The target was the transcriptional activator RamA from Pseudomonadota.

Target sequence: MASANGCFYSTKGEPGALYRERKLLLAARDLRDTDQRVYDICLKYGFDSQQTFTRVFTRTFNQPPGAYRKENHSRAH

Starting nanobody, numbered sequentially along the chain: QLQLVESGGGLVQAGGSMRLSCAASRNSNFDWMGWHRQAPGKQRELVAKIFFGTIDYADSVKGRFTISRDNTKNTVYLQMNSLKVEDTAVYYCAAIDGGTALIYWGQGTQVTVSS

Co-folded model of the target and the binder:
């Protein structure tokens, strides 16, 4: 059973944290540049669940993925 | 080509202080900036990072080290106080470009803490 924060998150000080946070930046780019569903972006970057993805994304970007897309999607502007 | 350029390393006595700097060779928008270190025979470890509005430190340096950025967000600093012999390592700057998500690493700067 995976933890609530997902199997891919590490609290250790190794380089893995850098690569894990990079995945959030890539997810944000996909929200801006594509029409992929939020669920599919979550799976693409290996988050354990959409719930975990939404929480971590919201903490980082100060809004959930759907709202982020609405404000930043290239077609919307 | 974009490079991260570290400076400020060297020799210092235990209990002393040192400030490391890392600057991008040209203007860029980094969403992640931070410092790792690698002591002889050990794996590289995160020391401190800034990721948007979040700052995190390794437990071993909390209260002694402070990470900060300048107003341009192209330079990151590491203020190291109350240095210990176990802080001896090569310190590497790292950054992730916000647009491309490309990872950049500096060449490393040696910090040696003598007792």
């Amino acid at each position: 059973m995976a933890s609530a924060n997902g199997c891919f998150y590490s609290t250790k000080g190794e380089p893995g944290a850098l690569y894990r946070e990079r995945k959030l930046l890539l997810a944000a780019r996909d929200l801006r540049d594509t029409d992929q569903r939020v669920y599919d972006i979550c799976l693409k970057y290996g988050f354990d669940s959409q719930q975990t993805f939404t929480r971590v994304f919201t903490r980082t970007f100060n809004q959930p993925p759907g709202a982020y897309r609405k404000e930043n999607h290239s077609r919307a502007h | 080509q974009l490079q991260l350029v570290e400076s400020g390393g060297g020799l210092v006595q235990a209990g002393g202080s040192m400030r490391l700097s890392c600057a991008a060779s040209r203007n860029s928008n980094f969403d992640w900036m931070g410092w790792h270190r690698q002591a002889p025979g050990k794996q590289r470890e995160l020391v401190a990072k800034i990721f948007f509005g979040t700052i995190d430190y390794a437990d071993s340096v909390k209260g002694r080290f402070t990470i900060s950025r300048d107003n341009t967000k192209n330079t990151v600093y590491l203020q190291m106080n109350s240095l210990k012999v176990e802080d001896t390592a090569v310190y590497y700057c790292a950054a992730i470009d916000g647009g491309t998500a490309l990872i950049y690493w500096g060449q490393g700067t040696q910090v040696t803490v003598s007792s």

All structures and binding outcomes described here were predicted by modelling the interface, and none was measured.

### Variant 1

With p.Lys49His + p.Ala101Tyr, computed binding went down sharply from the starting design. Binder Lys49, in CDR2, had formed a salt bridge with target Glu21, while Ala101, in CDR3, lay against target Leu26 and hydrogen-bonded through its backbone to Arg22. The variant could not be placed reliably, but a mostly neutral histidine would be expected to weaken the charge pairing.

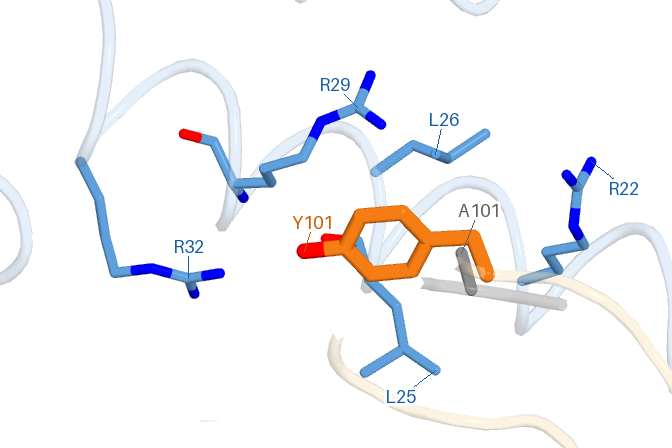
The p.Ala101Tyr swap overlaid on the earlier pose near target Arg22, Leu26 and Arg29, with the old side chain gray, the new one orange and target residues blue. Throughout, dashed lines are the polar contacts of just the one model drawn; the text counts only contacts that most of the models share.

### Variant 2

The pair p.Lys49Tyr + p.Ile103Trp was computed to be strongly unfavorable. It removed the binder's charged partner for target Glu21 and enlarged CDR3 residue 103, whose isoleucine had nestled against target Leu18, Tyr19 and Arg22. No dependable complex emerged, leaving lost charge and excess bulk as possible causes.

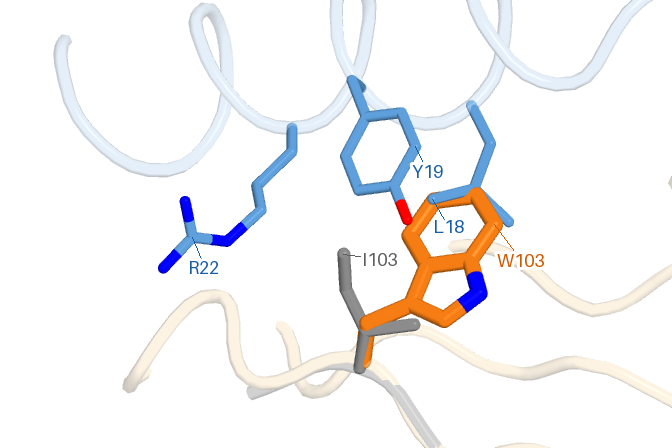
The p.Ile103Trp swap on the earlier pose, beside target Leu18, Tyr19 and Arg22.

### Variant 3

Computed binding went up with p.Gly99Thr + p.Ala101Leu, and this variant became the current lead. Binder Leu101 kept the backbone hydrogen bond to target Arg22 and reached beyond Leu26 to Leu25 and Arg29. Binder Gly99 had only grazed target Arg29, and Thr99 made no consistent contact. Fuller coverage of the target's helical leucines by a longer aliphatic side chain was a plausible explanation, although neither swap was tested alone.

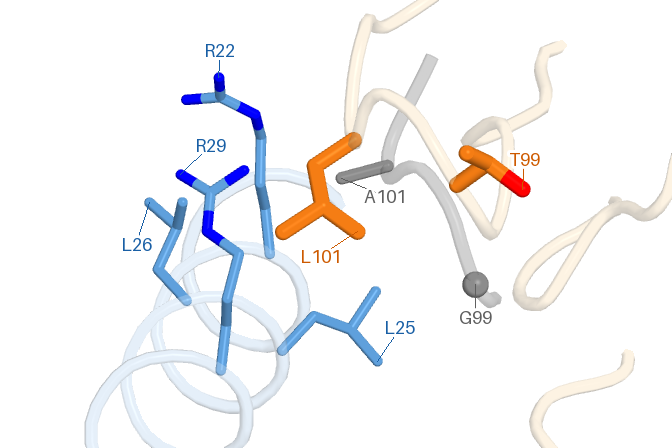
The p.Gly99Thr + p.Ala101Leu swaps with target Arg22, Leu25, Leu26 and Arg29.

### Variant 4

Introducing p.Lys49Leu + p.Ile103Tyr sent computed binding far below that of the current lead. Binder Lys49 had both rested against target Glu21 and paired with its charge, and leucine cannot supply that pairing. Tyrosine may also have fitted poorly where binder Ile103 had met target Leu18, Tyr19 and Arg22, but the model was too uncertain to show this.

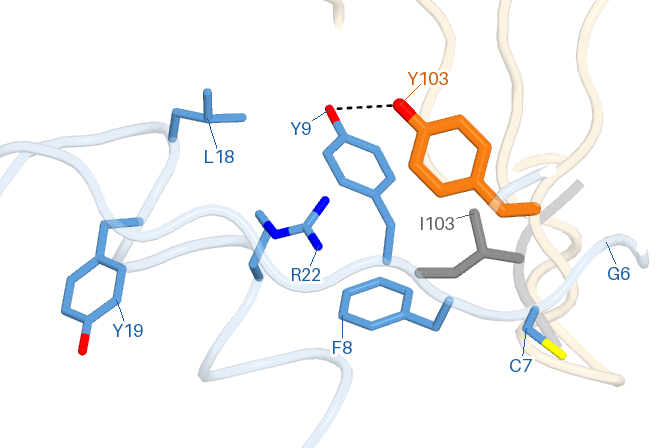
The p.Ile103Tyr swap with target residues including Leu18, Tyr19 and Arg22.

### Variant 5

The swaps p.Trp32Ile + p.Phe51His were computed to be highly unfavorable. Binder Trp32, in CDR1, had contacted target Leu18 and Glu21, hydrogen-bonding to the latter, while Phe51, in CDR2, covered target Glu21, Leu25 and Thr60. No convincing arrangement was found for the variant. A smaller residue at 32 and a more polar ring at 51 could each have eroded this packing.

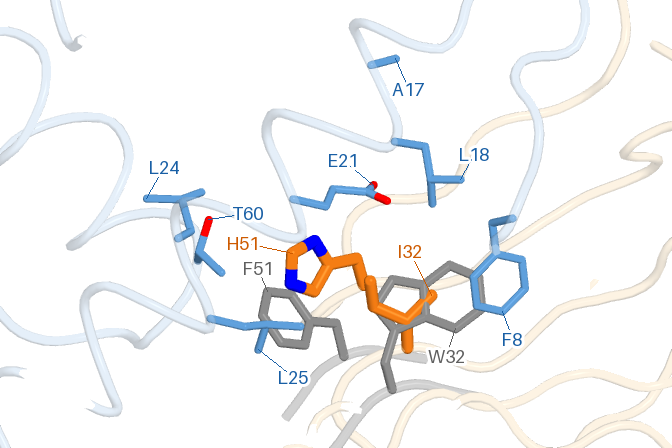
The p.Trp32Ile + p.Phe51His swaps near target Leu18, Glu21, Leu25 and Thr60.

### Variant 6

For p.Trp32Thr + p.Phe51Arg, computed binding fell steeply. Threonine offered much less surface than the binder's tryptophan had presented to target Leu18 and Glu21, and arginine brought charge to a position that had touched target Leu25. Both suggested poorer hydrophobic packing, though the new contacts could not be established.

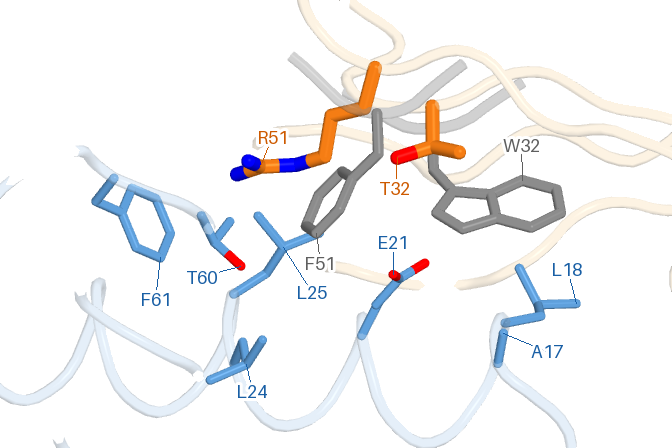
The p.Trp32Thr + p.Phe51Arg swaps on the earlier pose, near target Leu18, Glu21 and Leu25.

### Variant 7

Combining p.Ala94Ser + p.Ile96Arg produced a large drop in computed binding. In CDR3, Ala94 had merely brushed target Leu18, whereas Ile96 sat among target Leu18, Arg22 and Leu25. An arginine there would probably bury charge between leucines and close to another positive side chain, although no trustworthy structure was available to check.

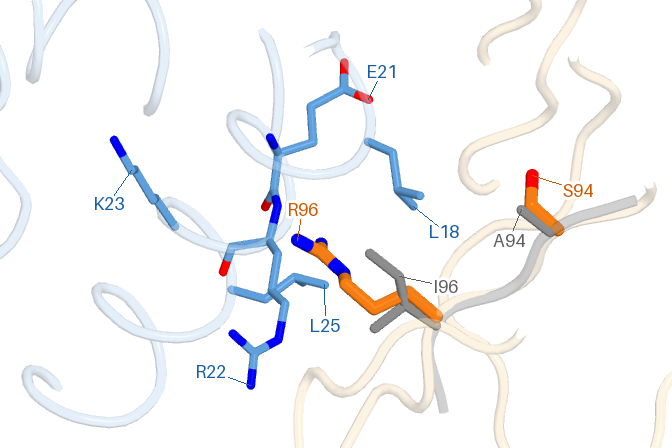
The p.Ala94Ser + p.Ile96Arg swaps on the earlier pose, with target Leu18, Arg22 and Leu25.

### Variant 8

Computed binding went down markedly with p.Phe51His + p.Ile103Gln. Binder Phe51 had faced target Glu21, Leu25 and Thr60, and binder Ile103 had faced Leu18, Tyr19 and Arg22. The variant's placement remained unresolved, perhaps because both hydrophobic patches became more polar at once.

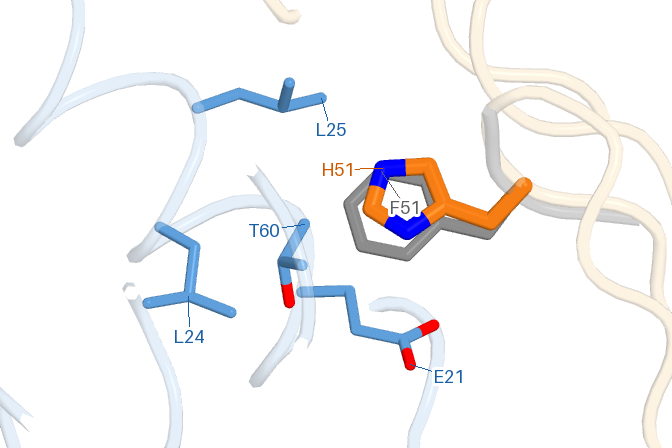
The p.Phe51His swap on the earlier pose, beside target Glu21, Leu25 and Thr60.

### Variant 9

The combination p.Leu101Tyr + p.Ile103Asp was computed to be very unfavorable. Together, binder Leu101 and Ile103 had followed the target's helical surface from Leu18 to Arg29. A rigid ring and a short carboxylate may have matched that surface less well than aliphatic side chains, but no credible binding geometry was obtained.

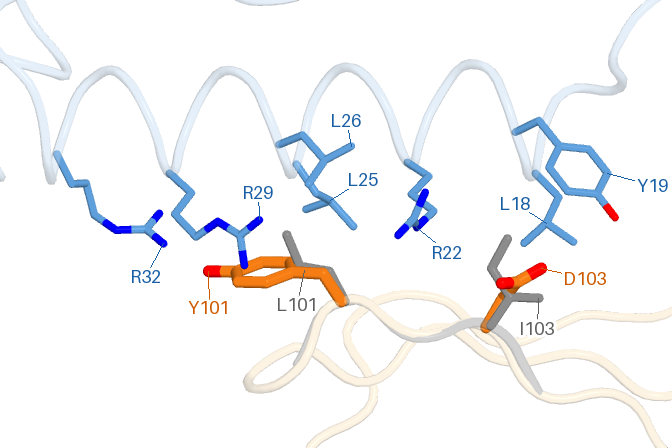
The p.Leu101Tyr + p.Ile103Asp swaps on the earlier pose, along target Leu18, Arg22, Leu26 and Arg29.

### Variant 10

The pair p.Trp32Tyr + p.Phe52Leu was computed to be favorable and was carried into the current lead. Binder Tyr32 still met target Leu18 and Glu21, though without the hydrogen bond, and binder Leu52 kept Leu25 and Phe61 while releasing Thr60.

The nanobody shifted, bringing its Ala94 against target Leu18 and its Trp105 against target Ala17. Its Lys49 stopped packing against Glu21 but retained the salt bridge, and its Ile103 left Tyr19. The somewhat smaller side chains may have allowed better overall seating, since their own contacts did not explain the gain.

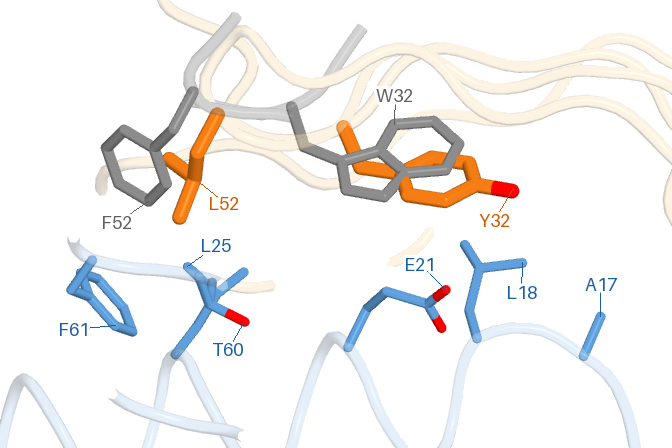
The p.Trp32Tyr + p.Phe52Leu swaps with target Leu18, Glu21, Leu25 and Phe61.

### Variant 11

With p.Phe51Tyr + p.Asp56Pro, computed binding went down. Binder Tyr51 preserved contact with target Glu21, Leu25 and Thr60 and added a hydrogen bond to the Glu21 backbone, while the backbone of binder Gly98 gained one to target Arg29. Neither residue at 56 engaged the target consistently. These contacts did not account for the decline, which might have reflected the cost of burying a hydroxyl or strain from proline in CDR2.

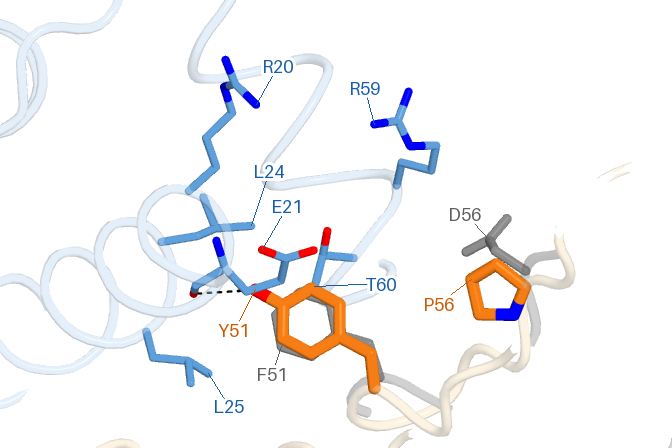
The p.Phe51Tyr + p.Asp56Pro swaps near target Glu21, Leu25, Arg59 and Thr60.

### Variant 12

After p.Lys49Tyr + p.Ile96Glu, computed binding dropped far below that of the current lead. The binder lost the charge that paired with target Glu21 and gained a carboxylate where Ile96 had touched target Leu18, Glu21, Arg22 and Leu25. Attraction to Glu21 may thus have turned into repulsion, though the complex could not be modelled with confidence.

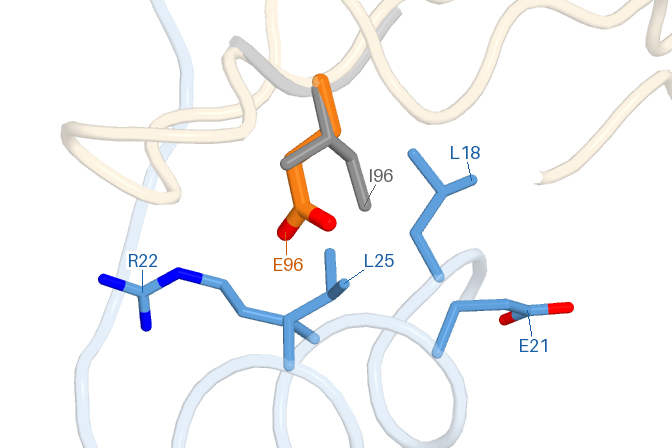
The p.Ile96Glu swap on the earlier pose, among target Leu18, Glu21, Arg22 and Leu25.

### Variant 13

The swaps p.Phe51Arg + p.Thr99Asp were computed to be strongly unfavorable. Binder Thr99 had only skimmed target Arg29, whereas binder Phe51 had lain against Glu21, Leu25 and Thr60. As in variant 6, arginine at 51 coincided with an unresolved complex, consistent with a preference for a nonpolar side chain there.

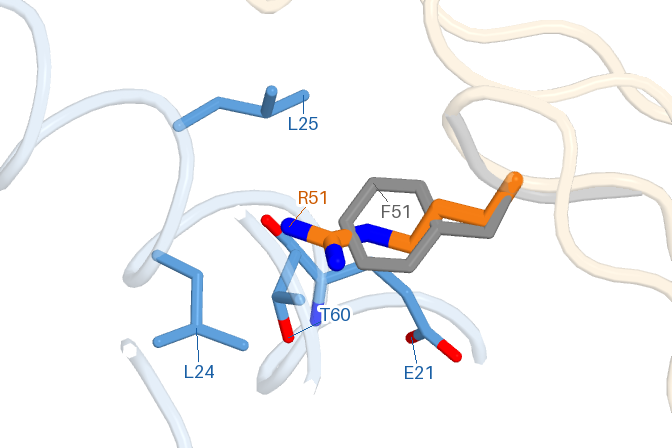
The p.Phe51Arg swap on the earlier pose, with target Glu21, Leu25 and Thr60.

### Variant 14

Introducing p.Phe51Ile + p.Asp56Ser raised computed binding, and both swaps joined the current lead. Binder Ile51 retained target Glu21, Leu25 and Thr60 and also reached Phe61, while Ser56 came lightly against target Arg59 and Thr60. As the nanobody resettled, its Thr54 met target Phe61, its Gly98 backbone hydrogen-bonded to Arg29, and its Ile103 regained Tyr19. A branched aliphatic residue may have suited the surface around Leu25 and Phe61 better than a flat ring, but removal of the aspartate's charge could also have contributed.

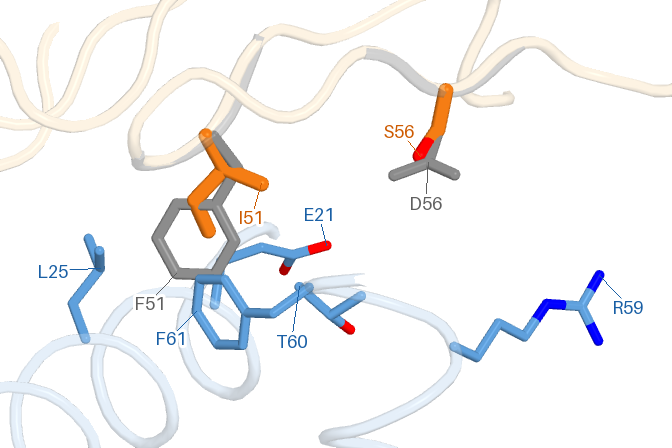
The p.Phe51Ile + p.Asp56Ser swaps, with the old binder laid onto the new pose, near target Glu21, Leu25, Thr60 and Phe61.

### Variant 15

Computed binding declined with p.Ile51Phe + p.Ile103Asp. The binder moved, and its residues 51 and 54 both lost target Phe61, although its Leu101 gained Arg29. Binder Asp103 formed a salt bridge with target Arg22 and kept Leu18 but gave up Tyr19. The new charge pair apparently did not compensate for reduced packing against the target's aromatic residues.

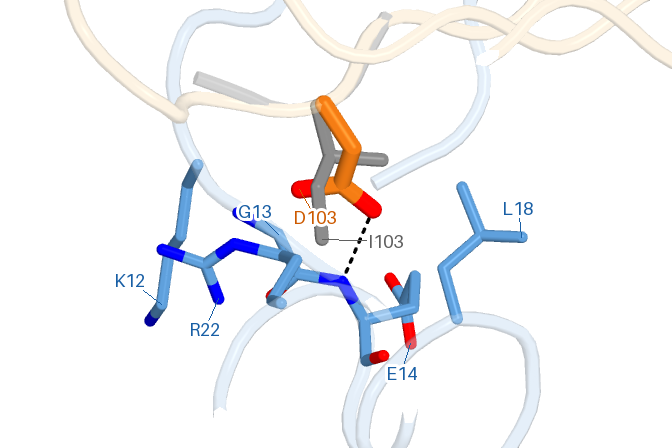
The p.Ile103Asp swap, with the old binder laid onto the new pose, beside target Leu18 and Arg22.

### Variant 16

The pair p.Asp31Ser + p.Leu101Arg was computed to be unfavorable. Binder Ser31 touched target Leu25, as the aspartate had. In a shifted complex, binder Arg101 still lay against target Arg22 and Leu26 but lost Leu25 and the backbone hydrogen bond to Arg22. Its charge also approached target Arg29, which no longer bonded to binder Gly98, suggesting repulsion along this arginine-rich stretch.

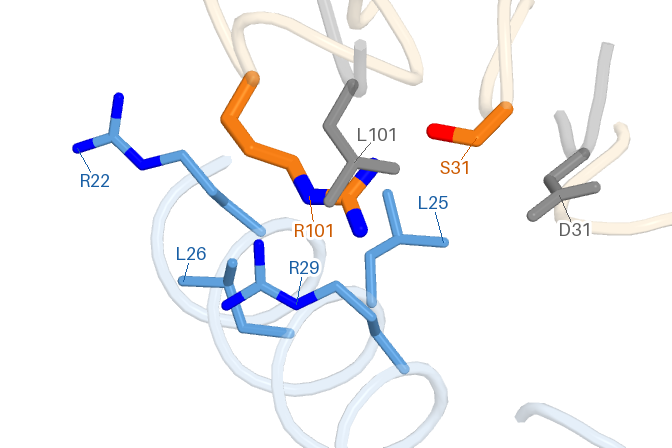
The p.Asp31Ser + p.Leu101Arg swaps with target Arg22, Leu25, Leu26 and Arg29.

### Variant 17

For p.Ile51Val + p.Thr99Arg, computed binding went down. The shorter binder Val51 held target Leu25, Thr60 and Phe61 but no longer reached Glu21. Binder Arg99, like threonine, made only glancing contact with target Arg29, which binder Leu101 now touched. Either the lost packing or added positive charge near Arg29 could have been responsible.

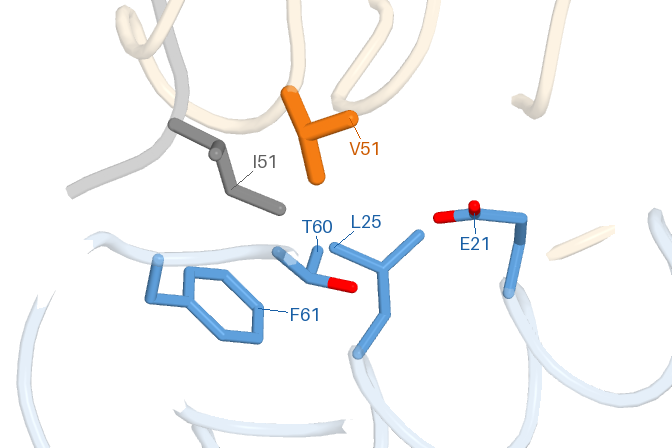
The p.Ile51Val swap with target Glu21, Leu25, Thr60 and Phe61.

### Variant 18

Combining p.Leu52Tyr + p.Ile103Trp lowered computed binding greatly. Binder Tyr52 extended beyond target Leu25 and Phe61 to Ala28, Arg29 and Arg32. Binder Trp103 kept target Leu18 but exchanged Tyr19 and Arg22 for Glu21, and binder Tyr32 lost Leu18 as the complex rearranged. The larger rings seemed to have won new contacts at the price of displacing the nanobody from a better fit.

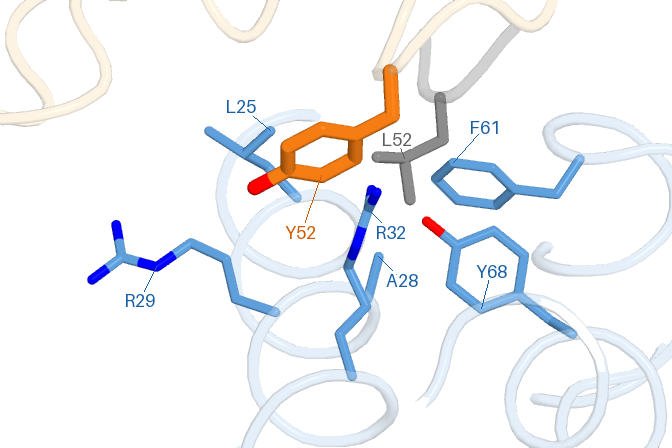
The p.Leu52Tyr swap near target Leu25, Ala28, Arg29, Arg32 and Phe61.

### Variant 19

The swaps p.Ile51Arg + p.Ala94Val were computed to be highly unfavorable. Binder Arg51 gained a salt bridge with target Glu21 and a hydrogen bond to the Thr60 backbone, and Val94 settled against target Leu18. However, the binder shifted: its residues 51 and 54 left Phe61, its Ile103 left Tyr19, and its Gly98 lost the bond to Arg29. These losses, with the cost of desolvating arginine, probably outweighed the new interactions.

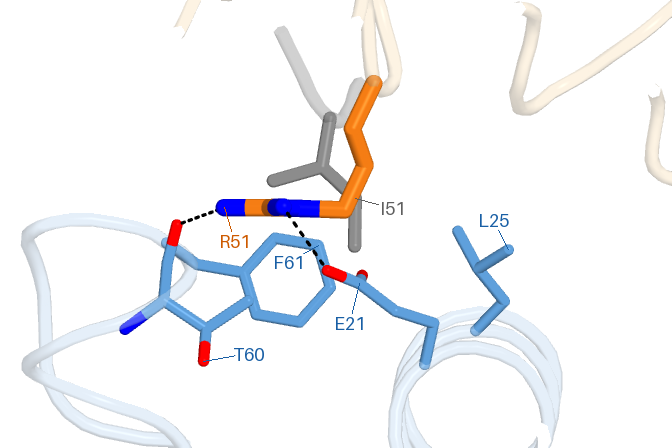
The p.Ile51Arg swap with target Glu21, Leu25, Thr60 and Phe61.

### Final design and interface preferences

Variant 14 was the best overall, with predicted binding far above that of the start and an interface modelled with moderate confidence. It carried p.Trp32Tyr + p.Phe51Ile + p.Phe52Leu + p.Asp56Ser + p.Gly99Thr + p.Ala101Leu.

Final sequence: QLQLVESGGGLVQAGGSMRLSCAASRNSNFDYMGWHRQAPGKQRELVAKIILGTISYADSVKGRFTISRDNTKNTVYLQMNSLKVEDTAVYYCAAIDGTTLLIYWGQGTQVTVSS

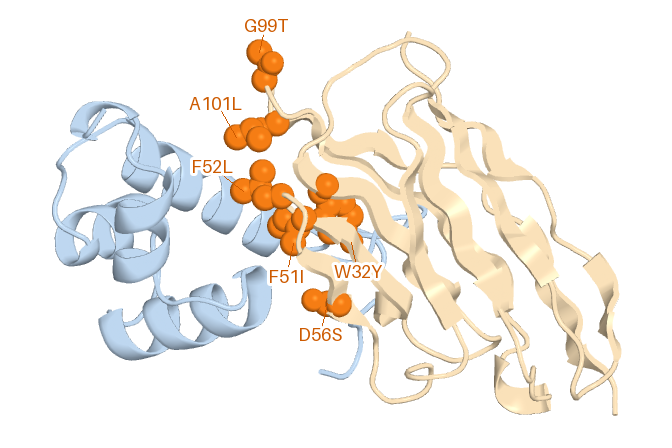
The whole final complex, with the target pale blue, the binder pale orange and side chains that differ from the start as orange spheres.

Because swaps always came in pairs, preferences at single positions remained inferences. The predictions favored medium-sized aliphatic side chains over the target surface formed by Leu18, Tyr19, Leu25, Leu26 and Phe61. In the binder these were Ile51 and Leu52 in CDR2, and Ile96, Leu101 and Ile103 in CDR3. They also favored an aromatic residue at binder position 32, against target Leu18 and Glu21, and Lys49 as the charged partner of Glu21. Backbone hydrogen bonds from binder residues 98 and 101 engaged target Arg29 and Arg22, respectively, while framework Arg44, Tyr92 and Trp105 added contacts around target Lys12, Glu14 and Leu18.

The predictions argued against replacing binder Lys49, placing charge at 51, 96, 101 or 103, putting small residues at 32, or introducing bulky rings at 101 or 103. Even when a variant gained a salt bridge or a side-chain hydrogen bond, they favored the close nonpolar fit it had replaced.